Interviewer: The target is a helix-turn-helix domain-containing protein from Gordonia, with this sequence: MNDTIDVTEARSAADAAPAPVLPADHSVLLDERQAAYLAGLSPFTMRNIRKEGRGPRYVKLARRIRYRRLDVELWIEQHVAA

The starting minibinder is: SERARKLKELYEALMEFAEAYKTKGPDSKEAKEKLEKLKEKYEEALEIFPAAKELFEHLFSAIDDDDDDSVETSLAALRKVILKAYRRSQ

A model of the two together, with the target as the first chain:
């Protein structure tokens, strides 16, 4: 009970953070939390997918990962199941 | 208790790393020293708090990749999880 509850609560707490505010201007780059929100994924999952080379195109600006909204949307379209 | 002591030490090491990371920078000697202490406390805590393993692995991977946003996200989640576990262990 304790360890299982703690894991669930930790993931729930991270996922339950307020939804990110998406920029109205679609030319503004998104951070990974915003990109994950668009895809309906946690930021942890989005990062794992990115590290495996399976995520949307992204840019690395110094020590930050940024996404063009169009690239996230195109990536989502490529994964539409039948 | 032994669990409470290990969780307290882990939380303190996490907070010291987070402070050095924020105030001195990720490449500073201070942040690197605090990271090594954090890794030591993490290893000591694995048996009694395996639930945090995935979050710590994300943190360490983000540090290795110079991914500040992911470091910050992981630190925030770890603070909550460890503190909650510590309070429950008292």

Designer: All structures and binding effects discussed here come from computer modelling, not from measurement.

Interviewer: What does Ser61Tyr + Asp68Trp do?

Designer: It is predicted to bind more weakly, so the starting design remains the working design. The binder's Ser61, in helix 3, hydrogen-bonds to target Arg47, while Asp68, in helix 4, meets target Arg63 through both backbone and charge and rests against Arg64. The variant has no reliable pose. Bulky aromatics may fit poorly among these arginines, but neither mutation can be blamed separately.

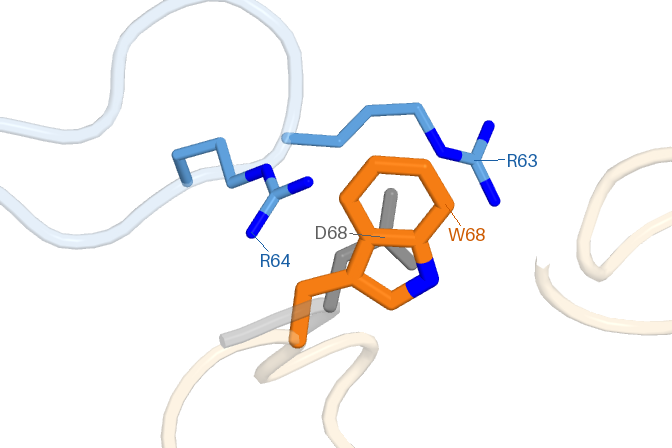
Asp68Trp beside target Arg63 and Arg64, with the old side chain gray, the new one orange and target residues blue. The close-ups each come from a single predicted structure, whose polar contacts are dashed; the text follows the consensus of the predictions, so the two can differ.

Interviewer: And Ala51Ser + Asp66Leu?

Designer: Predicted binding is weaker, and the pair is dropped. Ala51, in the binder's helix 3, lies against target Asp6 and Val7, and the loop residue Asp66 forms a salt bridge with target Arg63. Leucine cannot supply that charge, which may matter, though the new complex is too uncertain to show it.

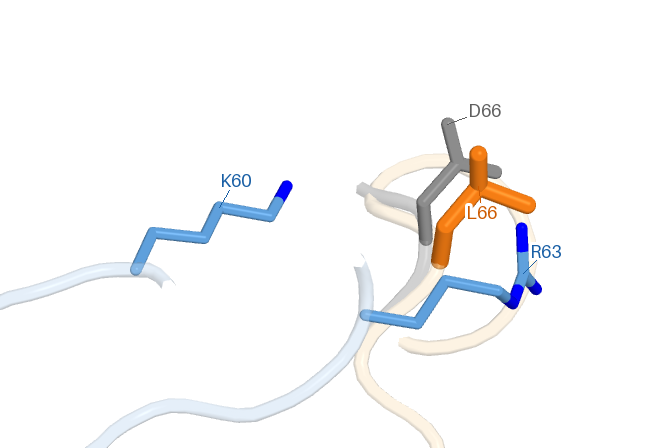
Asp66Leu near target Lys60 and Arg63, with the variant laid onto the earlier design's pose.

Interviewer: How does Ala51Glu + His58Gln fare?

Designer: Predicted affinity is about the same, so the working design stays. Glu51 still touches target Asp6 but leaves Val7, and Gln58, in helix 3, takes over the histidine's contact with target Phe44. Elsewhere, binder Ser61 gains a hydrogen bond to target Lys51, while binder Arg88 loses its salt bridge to target Asp6. These small changes may offset each other.

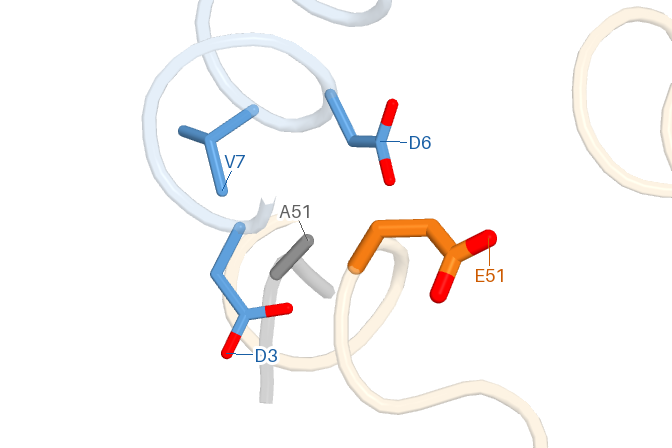
Ala51Glu with target Asp3, Asp6 and Val7.

Interviewer: What about Ser61Asp + Lys84Arg?

Designer: The score is essentially level, and neither is kept. Asp61 replaces the serine's hydrogen bonds to target Arg47 with salt bridges to Arg47 and Lys51, so a small acid seems acceptable beside this basic helix. In binder helix 4, Arg84 preserves the lysine's salt bridge to target Glu9. Binder Arg88 again lets go of target Asp6.

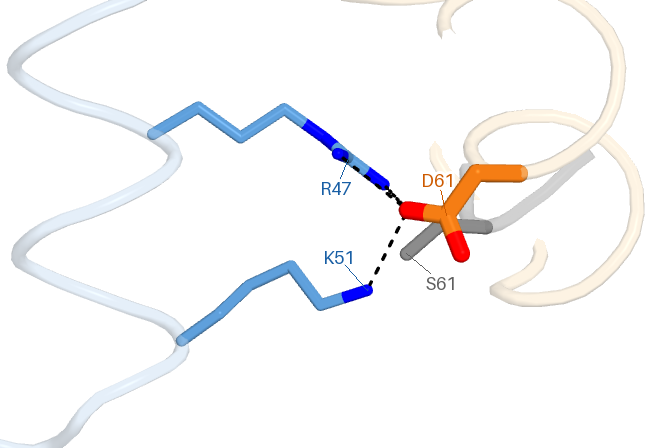
Ser61Asp with target Arg47 and Lys51.

Interviewer: What happens with Arg3Phe + Asp65Tyr?

Designer: That is a predicted loss, and it is set aside. Arg3, in binder helix 1, pairs with target Asp6. Asp65, in helix 3, forms salt bridges with target Arg47 and Lys51 and a backbone hydrogen bond with Lys60. The variant cannot be placed with confidence, plausibly because both mutations remove a charge that complements the target.

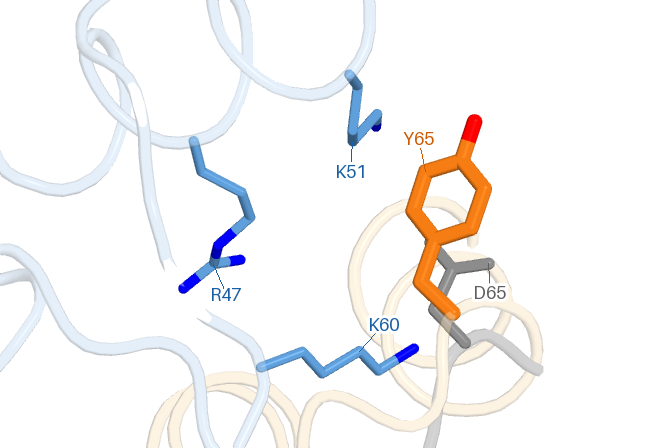
Asp65Tyr with target Arg47, Lys51 and Lys60.

Interviewer: And Asp65Glu + Asp67Asn?

Designer: This variant is inferior by the score and is discarded, with its binding mode unresolved. The binder's loop residue Asp67 bridges to target Arg47 and Arg50, despite lying near the target's like-charged Glu32. Asparagine gives up that charge, while glutamate at binder position 65 keeps its charge but reaches farther. Either could upset a closely fitted network.

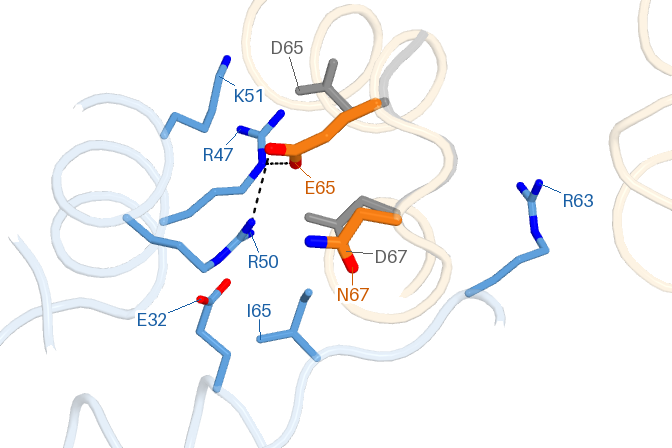
Asp65Glu + Asp67Asn among target Glu32, Arg47, Arg50, Lys51 and Arg63.

Interviewer: What does His58Met do alone?

Designer: Predicted binding hardly moves, so histidine stays. Methionine lies against target Phe44 just as histidine and glutamine do. This contact seems to accept quite different side chains, and greater hydrophobicity alone brings no clear benefit.

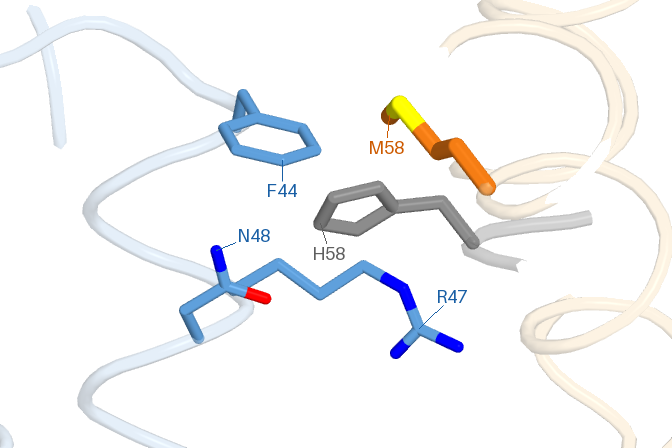
His58Met with target Phe44, Arg47 and Asn48.

Interviewer: How about His58Tyr + Thr73Asn?

Designer: It is predicted to bind more tightly and becomes the working design. Tyr58 keeps the contact with target Phe44 and also reaches Arg47, and a broad aromatic ring suits both a phenyl neighbor and the flat end of an arginine. In binder helix 4, Thr73 rests on target Phe44, whereas Asn73 only grazes it and Pro43. Binder Arg88 loses its bridge to target Asp6. Tyrosine is the likelier contributor, but no variant isolates it.

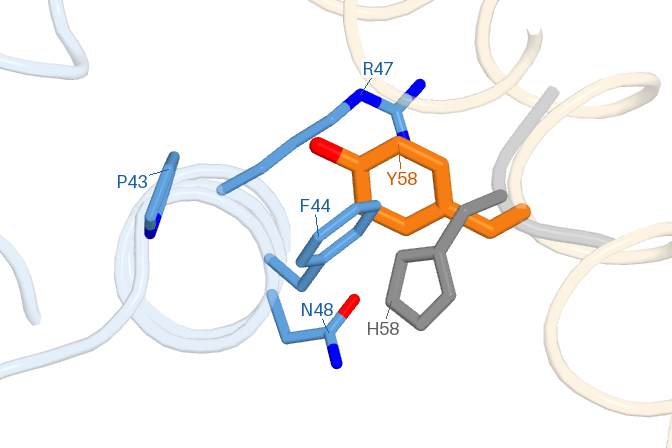
His58Tyr with target Pro43, Phe44, Arg47 and Asn48.

Interviewer: What follows from Asp65Gly?

Designer: Predicted affinity is lower, so the aspartate is retained. Glycine cannot make its salt bridges to target Arg47 and Lys51, and no dependable pose emerges. This single mutation shows that binder position 65 matters in the model, probably through charge and fit, although glycine may also loosen the helix.

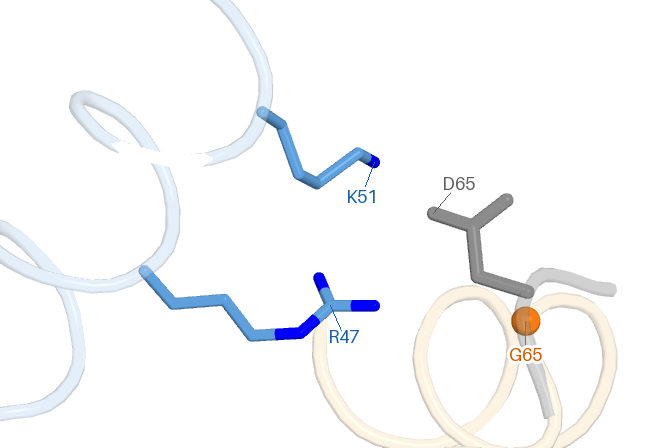
Asp65Gly with target Arg47 and Lys51.

Interviewer: And Leu55Phe + Ala85Arg?

Designer: There is no appreciable predicted change, and both are left out. In binder helix 3, Leu55 touches target Phe44, while Phe55 lies against Ala10, Arg11 and Ala14 instead. In helix 4, Ala85 contacts target Ile5, but Arg85 merely brushes Asp6. Binder Arg88 regains its bridge to target Asp6. It looks like an even exchange of contacts.

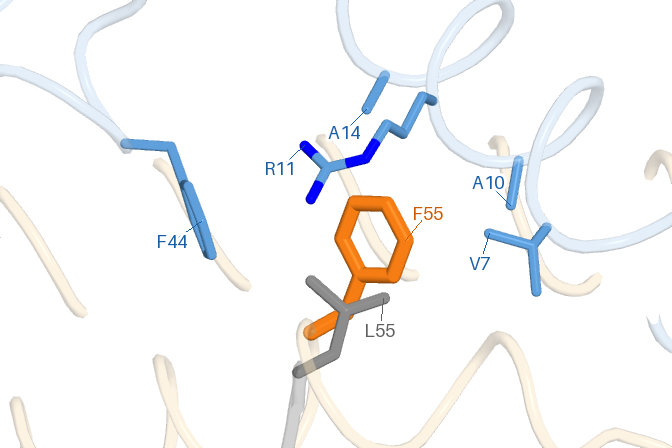
Leu55Phe with target Val7, Ala10, Arg11, Ala14 and Phe44.

Interviewer: What comes of Asp69Gln + Ser74Met, both in binder helix 4?

Designer: Predicted binding is weaker, so the working design stands. Asp69's salt bridges to target Arg64 and Arg66 disappear, Gln69 only skims target Arg33, and Met74 trades the serine's faint contact with target Phe44 for one with Ala14. The binder shifts, gaining contacts with target Asp3 and a salt bridge to Arg63, but separating its Leu55 from target Phe44 and its Asp67 from target Arg50. That rearrangement may be the cost, and either mutation could cause it.

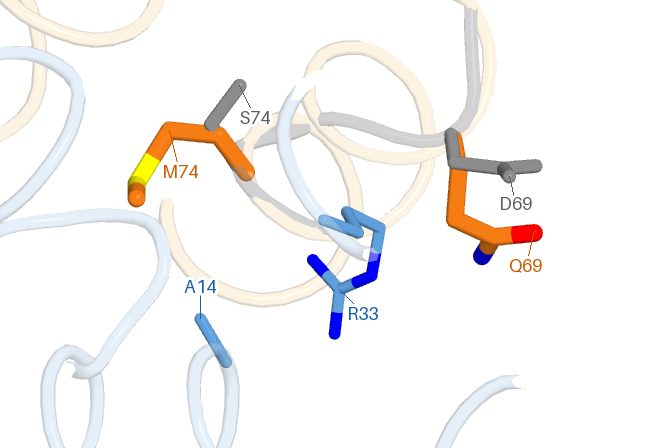
Asp69Gln + Ser74Met with target Ala14 and Arg33, the old binder laid onto the new pose.

Interviewer: What about Asp66Gln + Val81Tyr?

Designer: The score is much the same, and the pair is not adopted. Gln66 stays against target Arg63 without the salt bridge, so charge at this binder position appears dispensable, at least in this pairing. In helix 4, Tyr81 keeps the valine's contact with target Ile5 but loses Ala10, so the extra bulk finds no new partner.

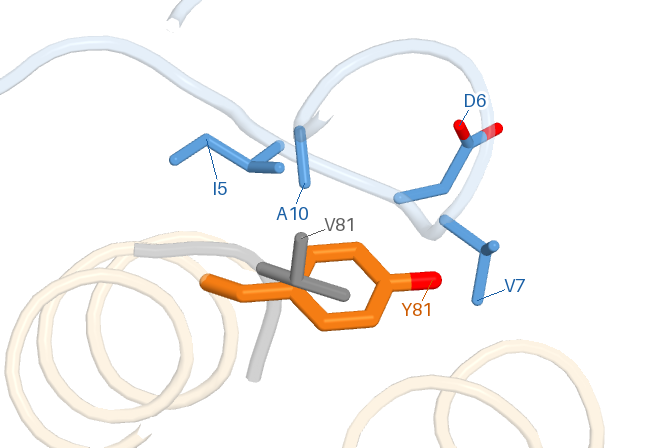
Val81Tyr with target Ile5, Asp6, Val7 and Ala10.

Interviewer: How does Asp69Gly + Lys80Arg turn out?

Designer: It is a predicted gain, and both mutations enter the working design. Gly69 gives up the salt bridges to target Arg64 and Arg66 and only brushes Arg63 and Arg64. In binder helix 4, Lys80 has no consistent partner, but Arg80 lies against target Ala14 and hydrogen-bonds to its backbone, a job well suited to arginine's donor-rich tip. That may drive the gain, though glycine could contribute. Losing Asp69's charge alone is therefore an unconvincing explanation for the Asp69Gln + Ser74Met result.

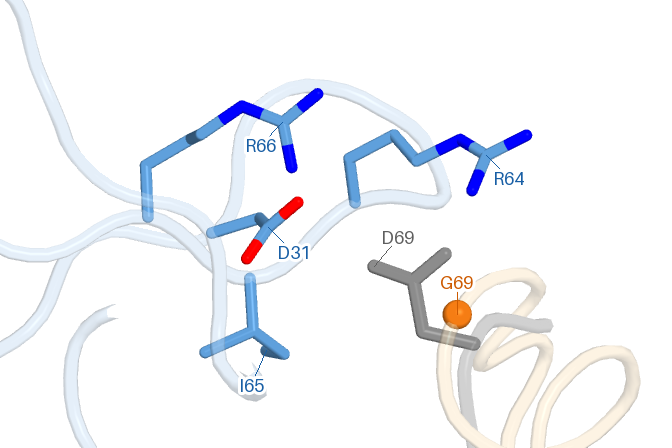
Asp69Gly with target Asp31, Arg64, Ile65 and Arg66.

Interviewer: And Asp27Phe + Arg88Ile?

Designer: Predicted affinity is far lower, and the variant, which lacks a trustworthy pose, is rejected. The binder's loop residue Asp27 scarcely reaches target Arg63, and Arg88, in helix 4, has no stable target contact at this stage. The contacts do not explain so large a drop.

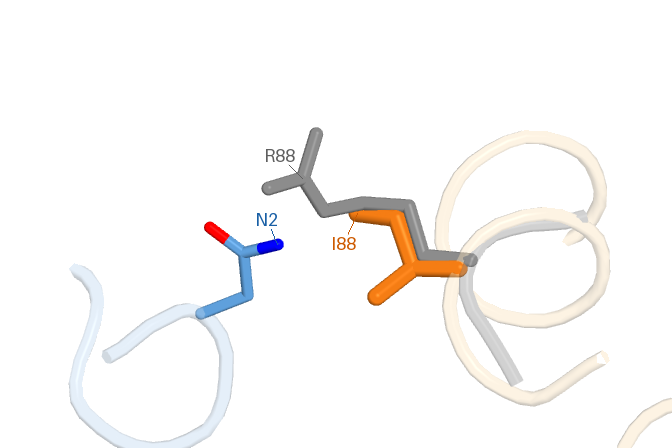
Arg88Ile near target Asn2, with the variant laid onto the earlier design's pose.

Interviewer: What does Lys84Leu do?

Designer: It is superior by the score and is carried forward. By now the binder's Lys84 has no lasting contact with the target, whereas leucine settles against target Ile5, a natural hydrophobic match. Binder Arg3, Arg80 and Val81 also gain contacts with target Thr4, Ala16 and Ala13, respectively. The gain belongs to this one mutation, which seems to seat the target's N-terminal segment more snugly.

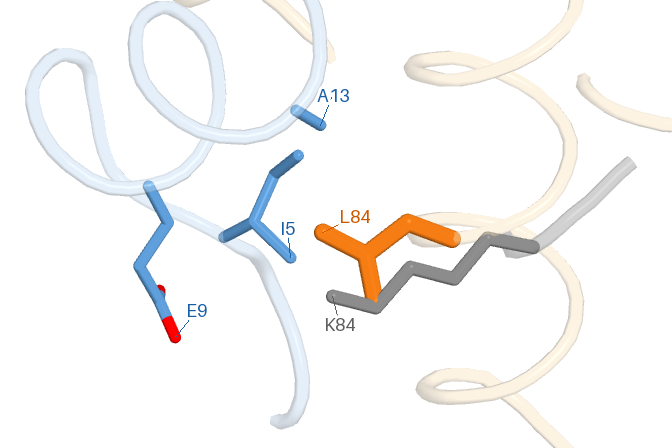
Lys84Leu with target Ile5, Glu9 and Ala13.

Interviewer: What about Leu55Glu + Asp67Pro?

Designer: This variant is predicted to bind much more weakly and is dropped. Its pose is uncertain, but glutamate puts a charge where leucine meets target Phe44. Proline removes the acid that pairs with target Arg47 and Arg50, and it also restricts the binder's loop. Either or both could be responsible.

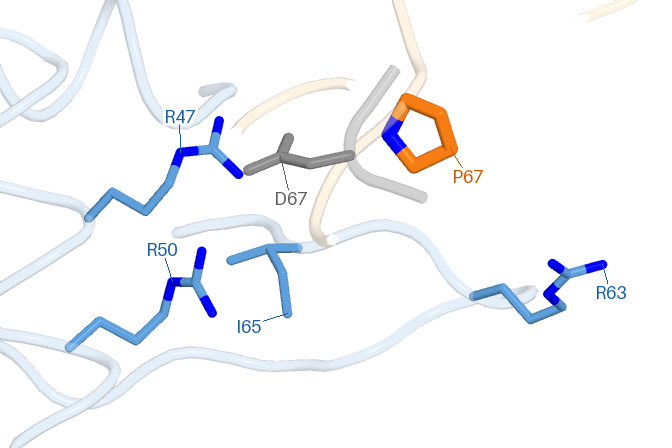
Asp67Pro with target Arg47, Arg50, Arg63 and Ile65.

Interviewer: And Asp66Glu + Ser89Ala?

Designer: Predicted binding is stronger, and this becomes the working design. Glu66 keeps the contact and salt bridge with target Arg63 and adds a backbone hydrogen bond with target Lys60. Near the end of binder helix 4, alanine only grazes target Asp3, as serine does. The longer acid may let the loop fit better, although alanine could also help by stabilizing the helix.

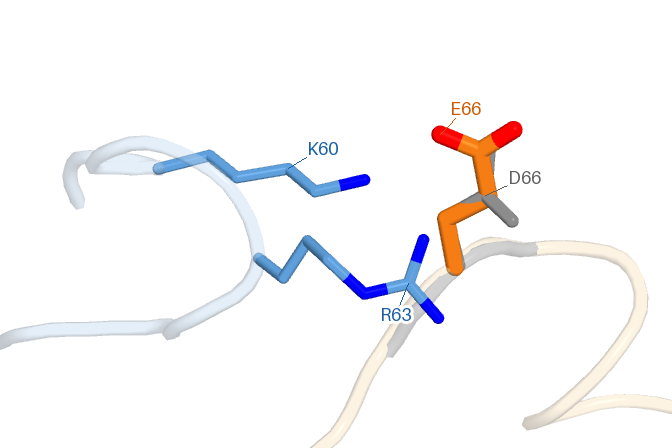
Asp66Glu with target Lys60 and Arg63.

Interviewer: Which design comes out best overall?

Designer: That last one, with a confidently modelled interface and predicted binding far stronger than at the start. It carries His58Tyr + Asp66Glu + Asp69Gly + Thr73Asn + Lys80Arg + Lys84Leu + Ser89Ala.

Its sequence is: SERARKLKELYEALMEFAEAYKTKGPDSKEAKEKLEKLKEKYEEALEIFPAAKELFEYLFSAIDDEDDGSVENSLAALRRVILLAYRRAQ

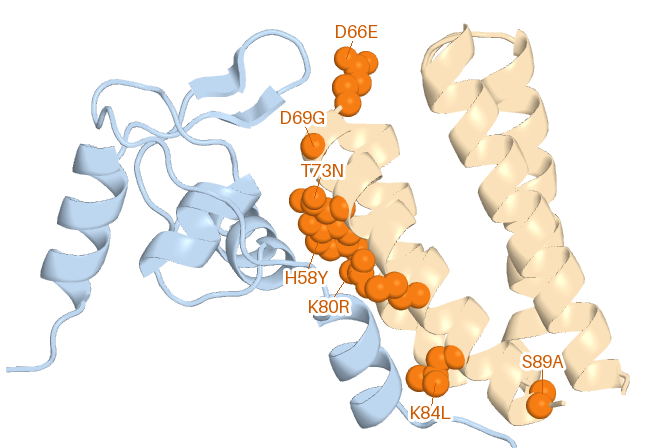
The whole final complex, with the target pale blue, the binder pale orange and side chains that differ from the start as orange spheres.

Interviewer: What does this target want from a binder?

Designer: First, the predictions favor acids facing its basic patch. Binder Asp65 pairs with target Arg47 and Lys51, Asp67 with Arg47 and Arg50, Glu66 and Asp68 with Arg63, and Glu72 with Arg64. The evidence is clearest for Asp65, while the acid at 69 can go. Binder position 61 suits a small polar or acidic side chain.

Second, they favor covering target Phe44, with binder Leu55 and Ala77 against it and an aromatic Tyr58 that also reaches target Arg47.

Third, they favor compact nonpolar side chains along the target's N-terminal segment, with binder Ala51, Leu84 and Ala85 on target Ile5 and binder Val81 on the target's alanines. Around these, binder Arg80 and Arg88 hydrogen-bond to the target's backbone, and Arg88 pairs with target Glu9.

They disfavor replacing Asp65 with glycine. On the less certain evidence of paired mutations, also avoid bulky hydrophobic residues or proline at binder positions 65 to 68, a charge at 55, and hydrophobic replacements for Asp27 and Arg88 together.